# Mutating a nanobody against a Nostoc peptidoglycan-binding domain

A tryptophan next to the C terminus marks the site considered here on a peptidoglycan-binding domain-containing protein from an unclassified Nostoc. The binder is a 126-residue nanobody. All structures and binding outcomes below are computed, and none is measured.

Target sequence: MNRFNGLQLGDSGLRVKQLQQQLKDIGLYTDAIDGKLSESVKNAIVNFQTSKKMQADGIVGIKTWVALLWI

Starting nanobody: DVQLVESGGGLVQAGGSLRLSCAASGFTFSDYIMYWGRQAPGKGREWVSGISGDSSETAYASSVKGRFTISRDNAKNTLYLQMNNLKPEDTALYYCVKLNLPDDESEPKYKPSLYWGQGTQVTVSS

Predicted complex (target, then binder):
């Protein structure tokens, strides 16, 4: 299931691999890019959201995607 | 080839309204989060609004919430921004932006990015 928004703990697939790659590139995720939204991926999302003073729910929606990619 | 073509910009009086359109082609439009961004003179690029592929989720920058409404028509491959109660500080080049995520699992180096259109100018006079 290739879902762009609302990615959360327990999700899997290509969009999770892409999320993992971005989190690794910014230094928040150090494990394998295996396409599994594990606790370590969730923790990286929460850390990112906290650093941006966002709701730190571990869910990657529209605001979290734009914050991850807007350069 | 991905193409994003913005239109509907122009000169408008403060308090007025405009509706921007973005014609999209070269990808399955309904699969992708779309955004509007803008760049005011002498400023950096600013995100304005975003919408999920099925329109079930929308988000707005605080500076435009309550005044701007993002929408899409997936049958027409078109993204919209309804801008109401415009202010001089809304003056900017407005961009249609696609969340660019590769669909090929064989390309693990291919990372997410943003694809930007050419922009349409909005000028709000006082």

Numbering is sequential along each chain, not by an antibody scheme. That tryptophan, target W70, meets nanobody framework residues R45, W47 and W116. Beside it, a target helix presents I62, K63, W65, V66 and L69, while another presents R15, Q18, Q22 and D25 to CDR3. Target F4 lies in an N-terminal loop. Each candidate is made from, and compared with, the best design so far, called the template.

## Y110H

Y110, in the nanobody's CDR3, has no stable contact with the target. Its mutation to histidine is predicted to be neutral, and the template stays. H110 makes no stable contact either, which probably explains the indifference.

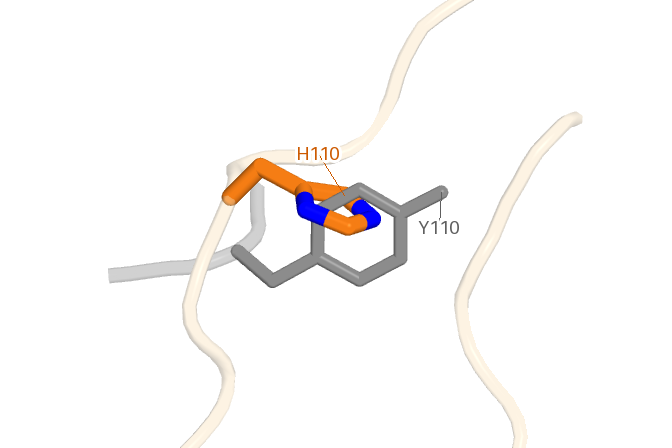
Y110H, with no target residue near enough to draw; close-ups show the old side chain in gray, the new in orange and target residues in blue. Each close-up shows one of several predicted models, with close polar atoms joined by dashes; the description keeps to bonds found in a majority of the models.

## L99D, L101T and D103E

In CDR3, L99 packs against target F4, W65 and L69, L101 lies against F4, R15 and Q18, and D103 forms a salt bridge with R15. With all three mutated, predicted affinity falls, and the candidate is dropped. D99 takes over the salt bridge, T101 hydrogen-bonds to target Q18, and E103 only grazes target L14. Nanobody I33 and Y35 also lose target I62. The new polar contacts seem a poor exchange for hydrophobic packing, although no mutation is isolated.

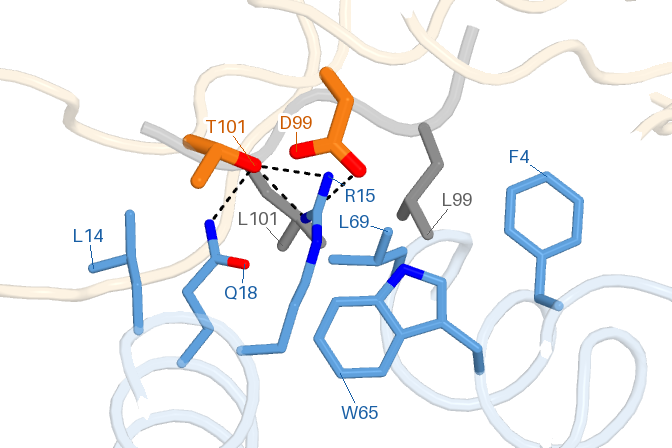
L99D and L101T with target F4, R15, Q18, W65 and L69.

## E57R, P102A and S113G

E57 in CDR2 hydrogen-bonds to target N5 and touches I62. In CDR3, the P102 backbone bonds to target Q18, and S113 brushes L69. This candidate ranks level with the template, which is retained. R57 makes only glancing contacts, but A102 preserves the backbone bond, suggesting that this bond needs no proline and that the one to N5 is dispensable.

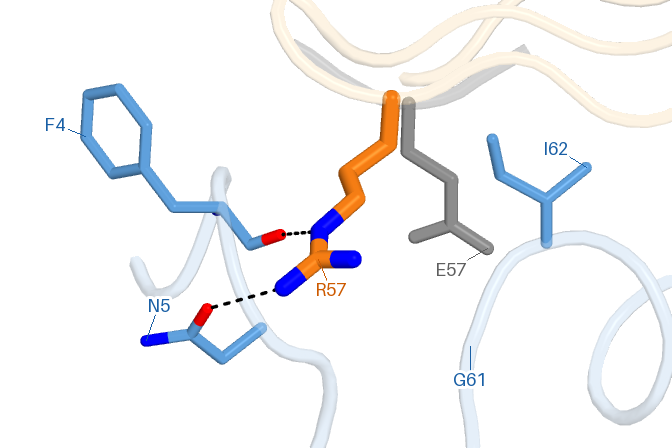
E57R with target F4, N5, G61 and I62.

## D31N

D31 in CDR1 lightly touches target F4. Asparagine leaves predicted affinity essentially unchanged and is not adopted. N31 rests more firmly on F4, but a small polar side chain probably gains little from an aromatic ring.

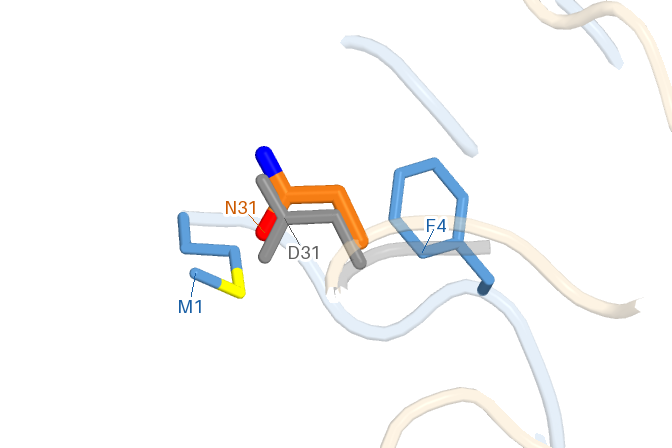
D31N with target M1 and F4.

## I33T

I33 in CDR1 packs against target F4, N5 and I62. Threonine here is predicted to impair binding, so isoleucine stays. T33 hydrogen-bonds to N5 but gives up the packing. Nanobody Y35 loses its bond to the target I62 backbone, and nanobody L99 leaves target W65. The surface between F4 and I62 appears to want a nonpolar partner.

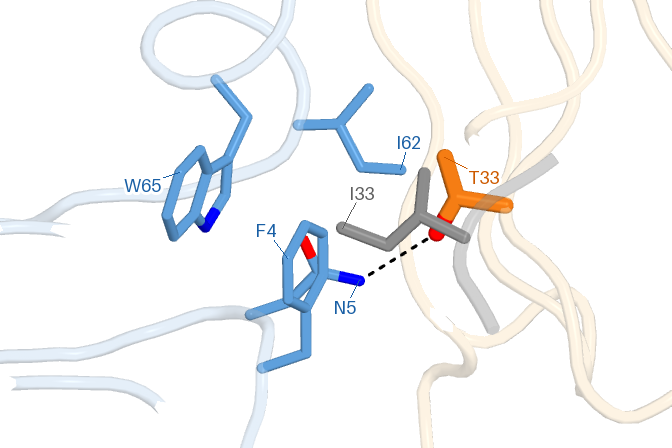
I33T with target F4, N5, I62 and W65.

## G53P, P102G and Y110H

Neither G53 in CDR2 nor Y110 in CDR3 steadily contacts the target, while P102 bonds through its backbone to target Q18. The combination ranks higher and becomes the template. P53 now packs against target F4, G102 keeps the backbone bond, and H110 skims target Q18 and Q21. Nanobody Y35 and V97 also reach target W70. Since Y110H alone is predicted to be neutral, the proline's new packing is a plausible cause, but the credit cannot be assigned.

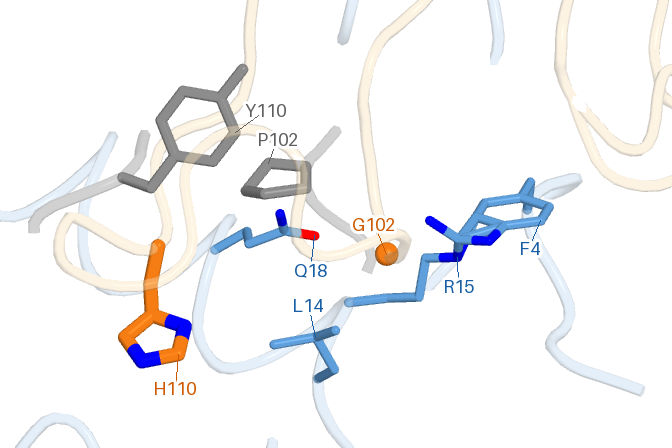
P102G and Y110H with target F4, L14, R15 and Q18.

## V97I

V97, at the base of CDR3, lies against target W70. Predicted affinity rises with isoleucine, which is carried forward. I97 keeps the contact, and its extra carbon probably fills the space beside the indole ring more completely. Nanobody Y35 withdraws from W70, while nanobody D54 gains contact with target F4.

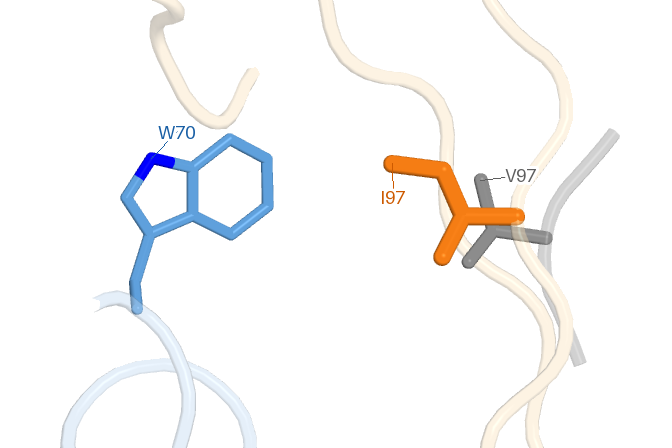
V97I with target W70.

## I33V, Y35F and S113D

In CDR1, I33 contacts target F4 and I62, and Y35 packs against I62 and V66 while hydrogen-bonding to the I62 backbone. S113 in CDR3 brushes target L69. The candidate ranks far lower and is discarded. V33 keeps its partners, but F35, lacking the hydroxyl, leaves I62 and lies on V66 and W70. D113 has no stable contact. Backbone hydrogen bonds from nanobody R45 to target W70 and from nanobody D54 to target F4 also vanish. These scattered losses suggest a shifted pose, attributable to no single mutation.

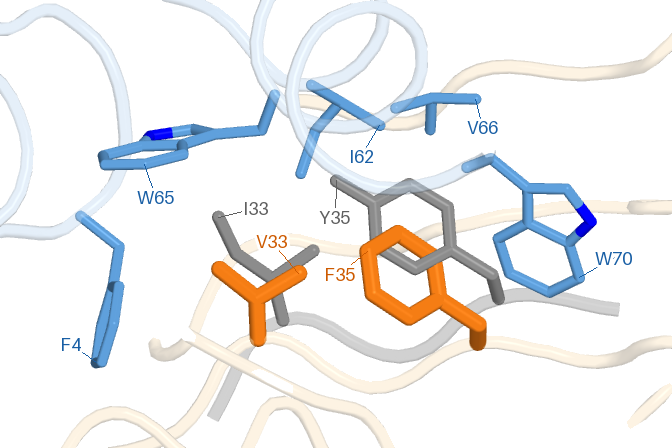
I33V and Y35F with target F4, I62, W65, V66 and W70.

## D103E

In the current template, D103 of CDR3 only grazes target L14 and Q18, without its initial salt bridge. Glutamate is predicted to be neutral and is not kept. E103 just reaches L14, so the position appears peripheral in this pose.

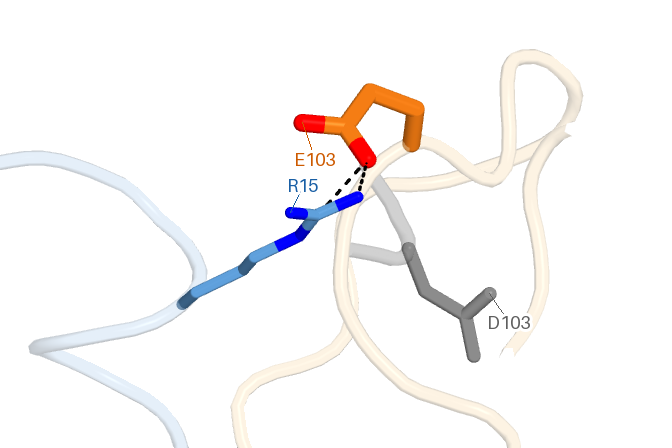
D103E with target R15, the old binder being overlaid on the new pose.

## I97H

I97 in CDR3 packs against target W70. Histidine is predicted to be strongly deleterious, and the template stands. H97 still meets W70, but nanobody W116 no longer does, and nanobody Y35 loses its hold on target I62. A flat, polar ring probably fits badly where valine and isoleucine are accommodated, unsettling its neighbors.

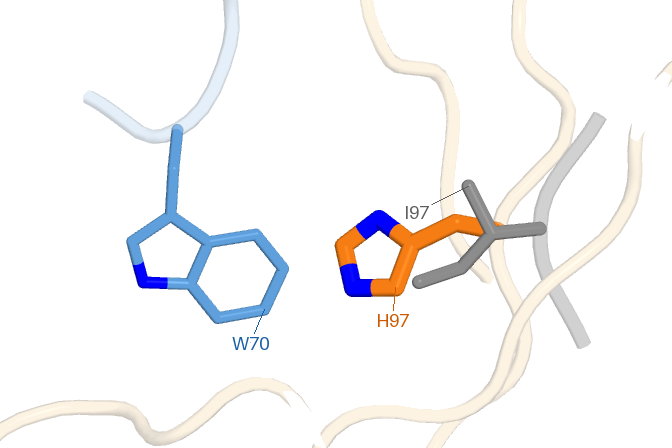
I97H with target W70.

## S56G

S56 in CDR2 rests against target R3. With glycine, the ranking hardly moves, and serine is retained. The R3 contact disappears, as does the packing of nanobody D54 on target F4, so neither seems to contribute much.

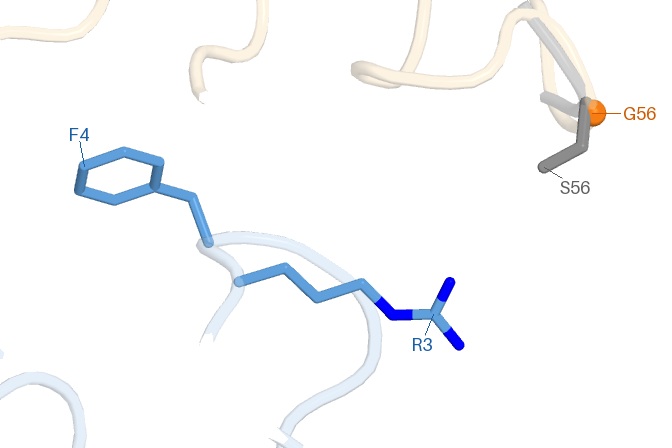
S56G with target R3 and F4.

## S52F

S52 in CDR2 sits against target F4. Predicted affinity falls with phenylalanine, and the mutation is set aside. F52 lies on target N5, G61 and I62 instead, while nanobody I33 loses both F4 and I62. The large ring apparently displaces existing packing rather than adding to it.

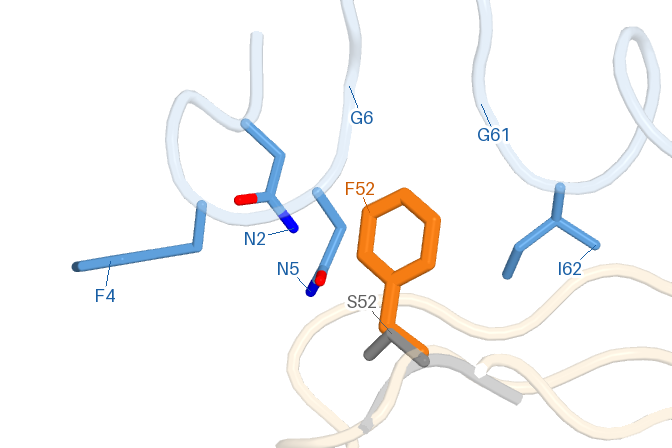
S52F with target F4, N5, G61 and I62.

## Y35T, E57Q and G102P

Y35 in CDR1 contacts target I62 and V66 and bonds to the I62 backbone. E57 in CDR2 touches target F4 and I62, and the G102 backbone in CDR3 bonds to Q18. Together the mutations are predicted to be neutral, leaving the template in place. T35 scarcely reaches V66, but Q57 bonds to the target F4 backbone. Nanobody L101, P102 and D103 all gain polar contacts with target R15. These gains may offset the missing tyrosine, which is evidently not indispensable in the model.

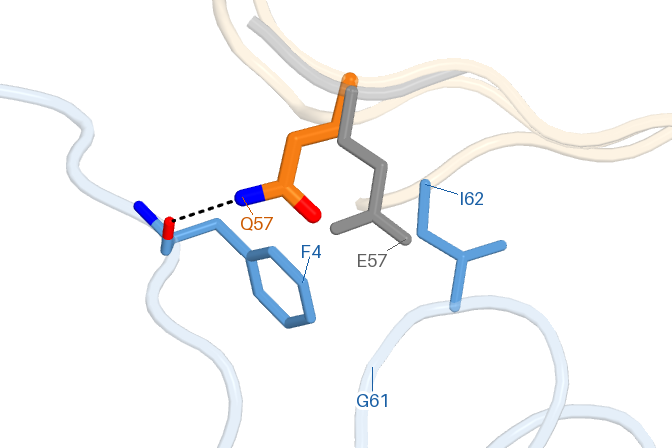
E57Q with target F4, G61 and I62.

## G50S

G50 in CDR2 makes only a faint contact with target I62. Serine ranks much lower and is not taken up. S50 presses against I62, while nanobody Y35 loses its packing there and nanobody D54 detaches from target F4. Glycine probably leaves room for I62 that even a small side chain obstructs.

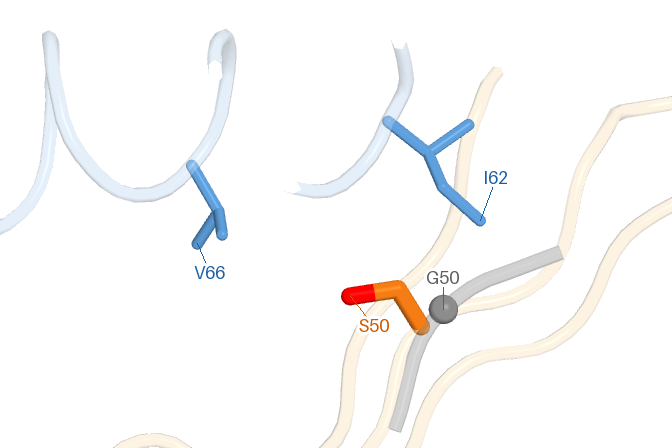
G50S with target I62 and V66.

## I33D

I33 in CDR1 spans target F4 and I62. Aspartate is predicted to impair binding severely, and the template is unchanged. D33 abandons both residues for a salt bridge with target R15. The hydrogen bonds of nanobody Y35 and D54 to the target backbone also break. As with threonine, a polar interaction seems unable to replace the nonpolar packing.

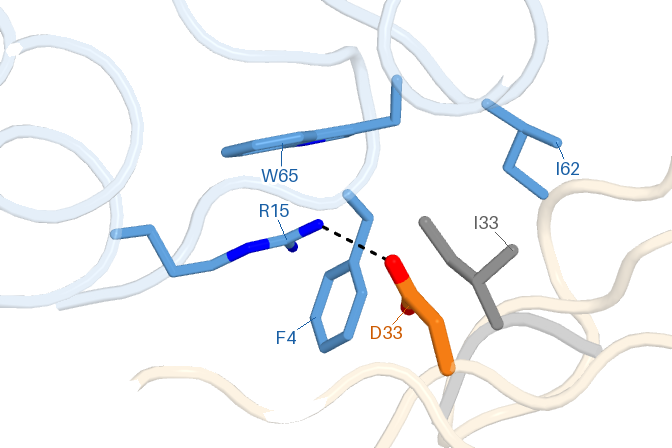
I33D with target F4, R15, I62 and W65.

## I33V, T58S and L101H

I33 in CDR1 contacts target F4 and I62, T58 in CDR2 skims I62, and L101 in CDR3 packs against R15, Q18 and W65. The set is predicted to be deleterious and is dropped. V33 keeps only F4, and S58 still skims I62. H101 hydrogen-bonds to R15 and Q18 but leaves W65. Reduced cover of target I62 and W65 may be responsible, though the effects cannot be separated.

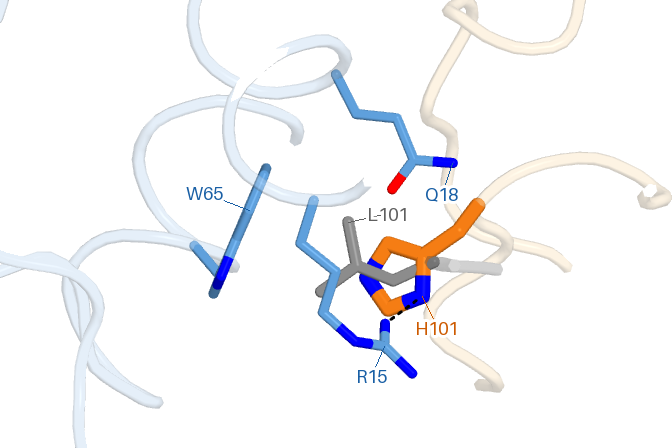
L101H with target R15, Q18 and W65.

## I51T

I51 in CDR2 has only marginal contact with target I62. Threonine is predicted to improve binding, and this candidate becomes the template. T51 touches I62 just as lightly, so the contacts do not explain the gain.

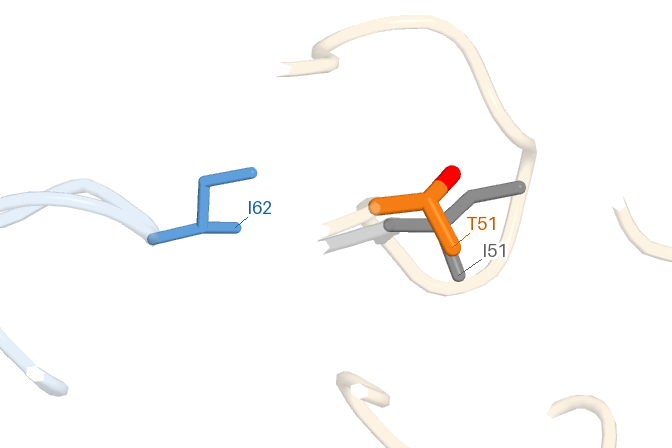
I51T with target I62.

## K111L

K111 in CDR3 forms a salt bridge with target D25. The leucine candidate ranks lower, so lysine stays. L111 lies against target Q21 but cannot pair with the acid, and nanobody S52 and E57 lose target F4. The charge pair probably helps secure this edge of the interface.

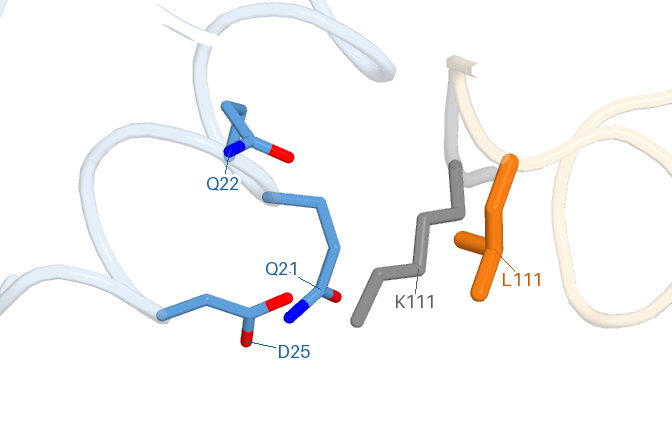
K111L with target Q21, Q22 and D25.

## The best design

The best design carries I51T, G53P, V97I, P102G and Y110H. It ranks far higher than the starting nanobody, and its interface is predicted with confidence.

Final nanobody: DVQLVESGGGLVQAGGSLRLSCAASGFTFSDYIMYWGRQAPGKGREWVSGTSPDSSETAYASSVKGRFTISRDNAKNTLYLQMNNLKPEDTALYYCIKLNLGDDESEPKHKPSLYWGQGTQVTVSS

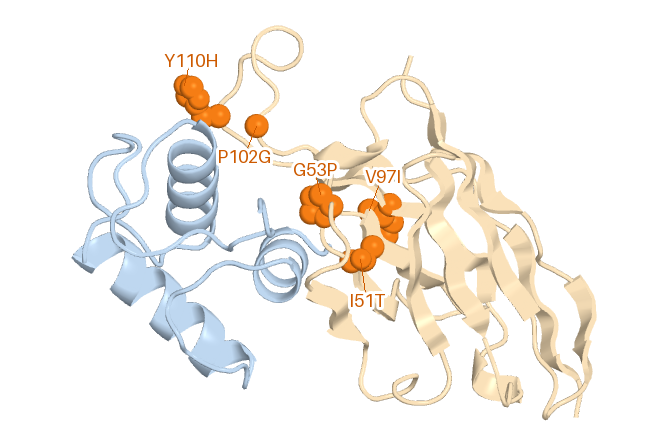
The final complex, with the target in pale blue, the nanobody in pale orange and side chains that differ from the start as orange spheres.

## What the target wants

The predictions favor close nonpolar packing across target F4, I62, W65, V66, L69 and W70. At nanobody position 33, between target F4 and I62, they favor isoleucine over threonine or aspartate. At position 97, against target W70, isoleucine outranks valine and far outranks histidine. Nanobody W47, L114 and W116 complete the cover of W70, though they are never varied. Leucines at nanobody positions 99 and 101 cover target W65, and candidates with polar replacements rank lower, always alongside other mutations.

Around target F4 and I62, the models favor compact CDR2 residues: glycine at 50, serine at 52, and the proline at 53 that arrives within a beneficial combination. Threonine is preferred at 51 for no evident reason. The polar contacts worth preserving are nanobody K111 with target D25 and, less certainly, nanobody Y35 with the target I62 backbone. Nanobody position 102 bonds to target Q18 through its backbone whether it is proline, alanine or glycine.

Nanobody positions 31, 56, 103 and 110 tolerate the single mutations tried. The predictions argue against adding bulk at 50 or 52, and against trading hydrophobic packing for hydrogen bonds or salt bridges, particularly with target R15.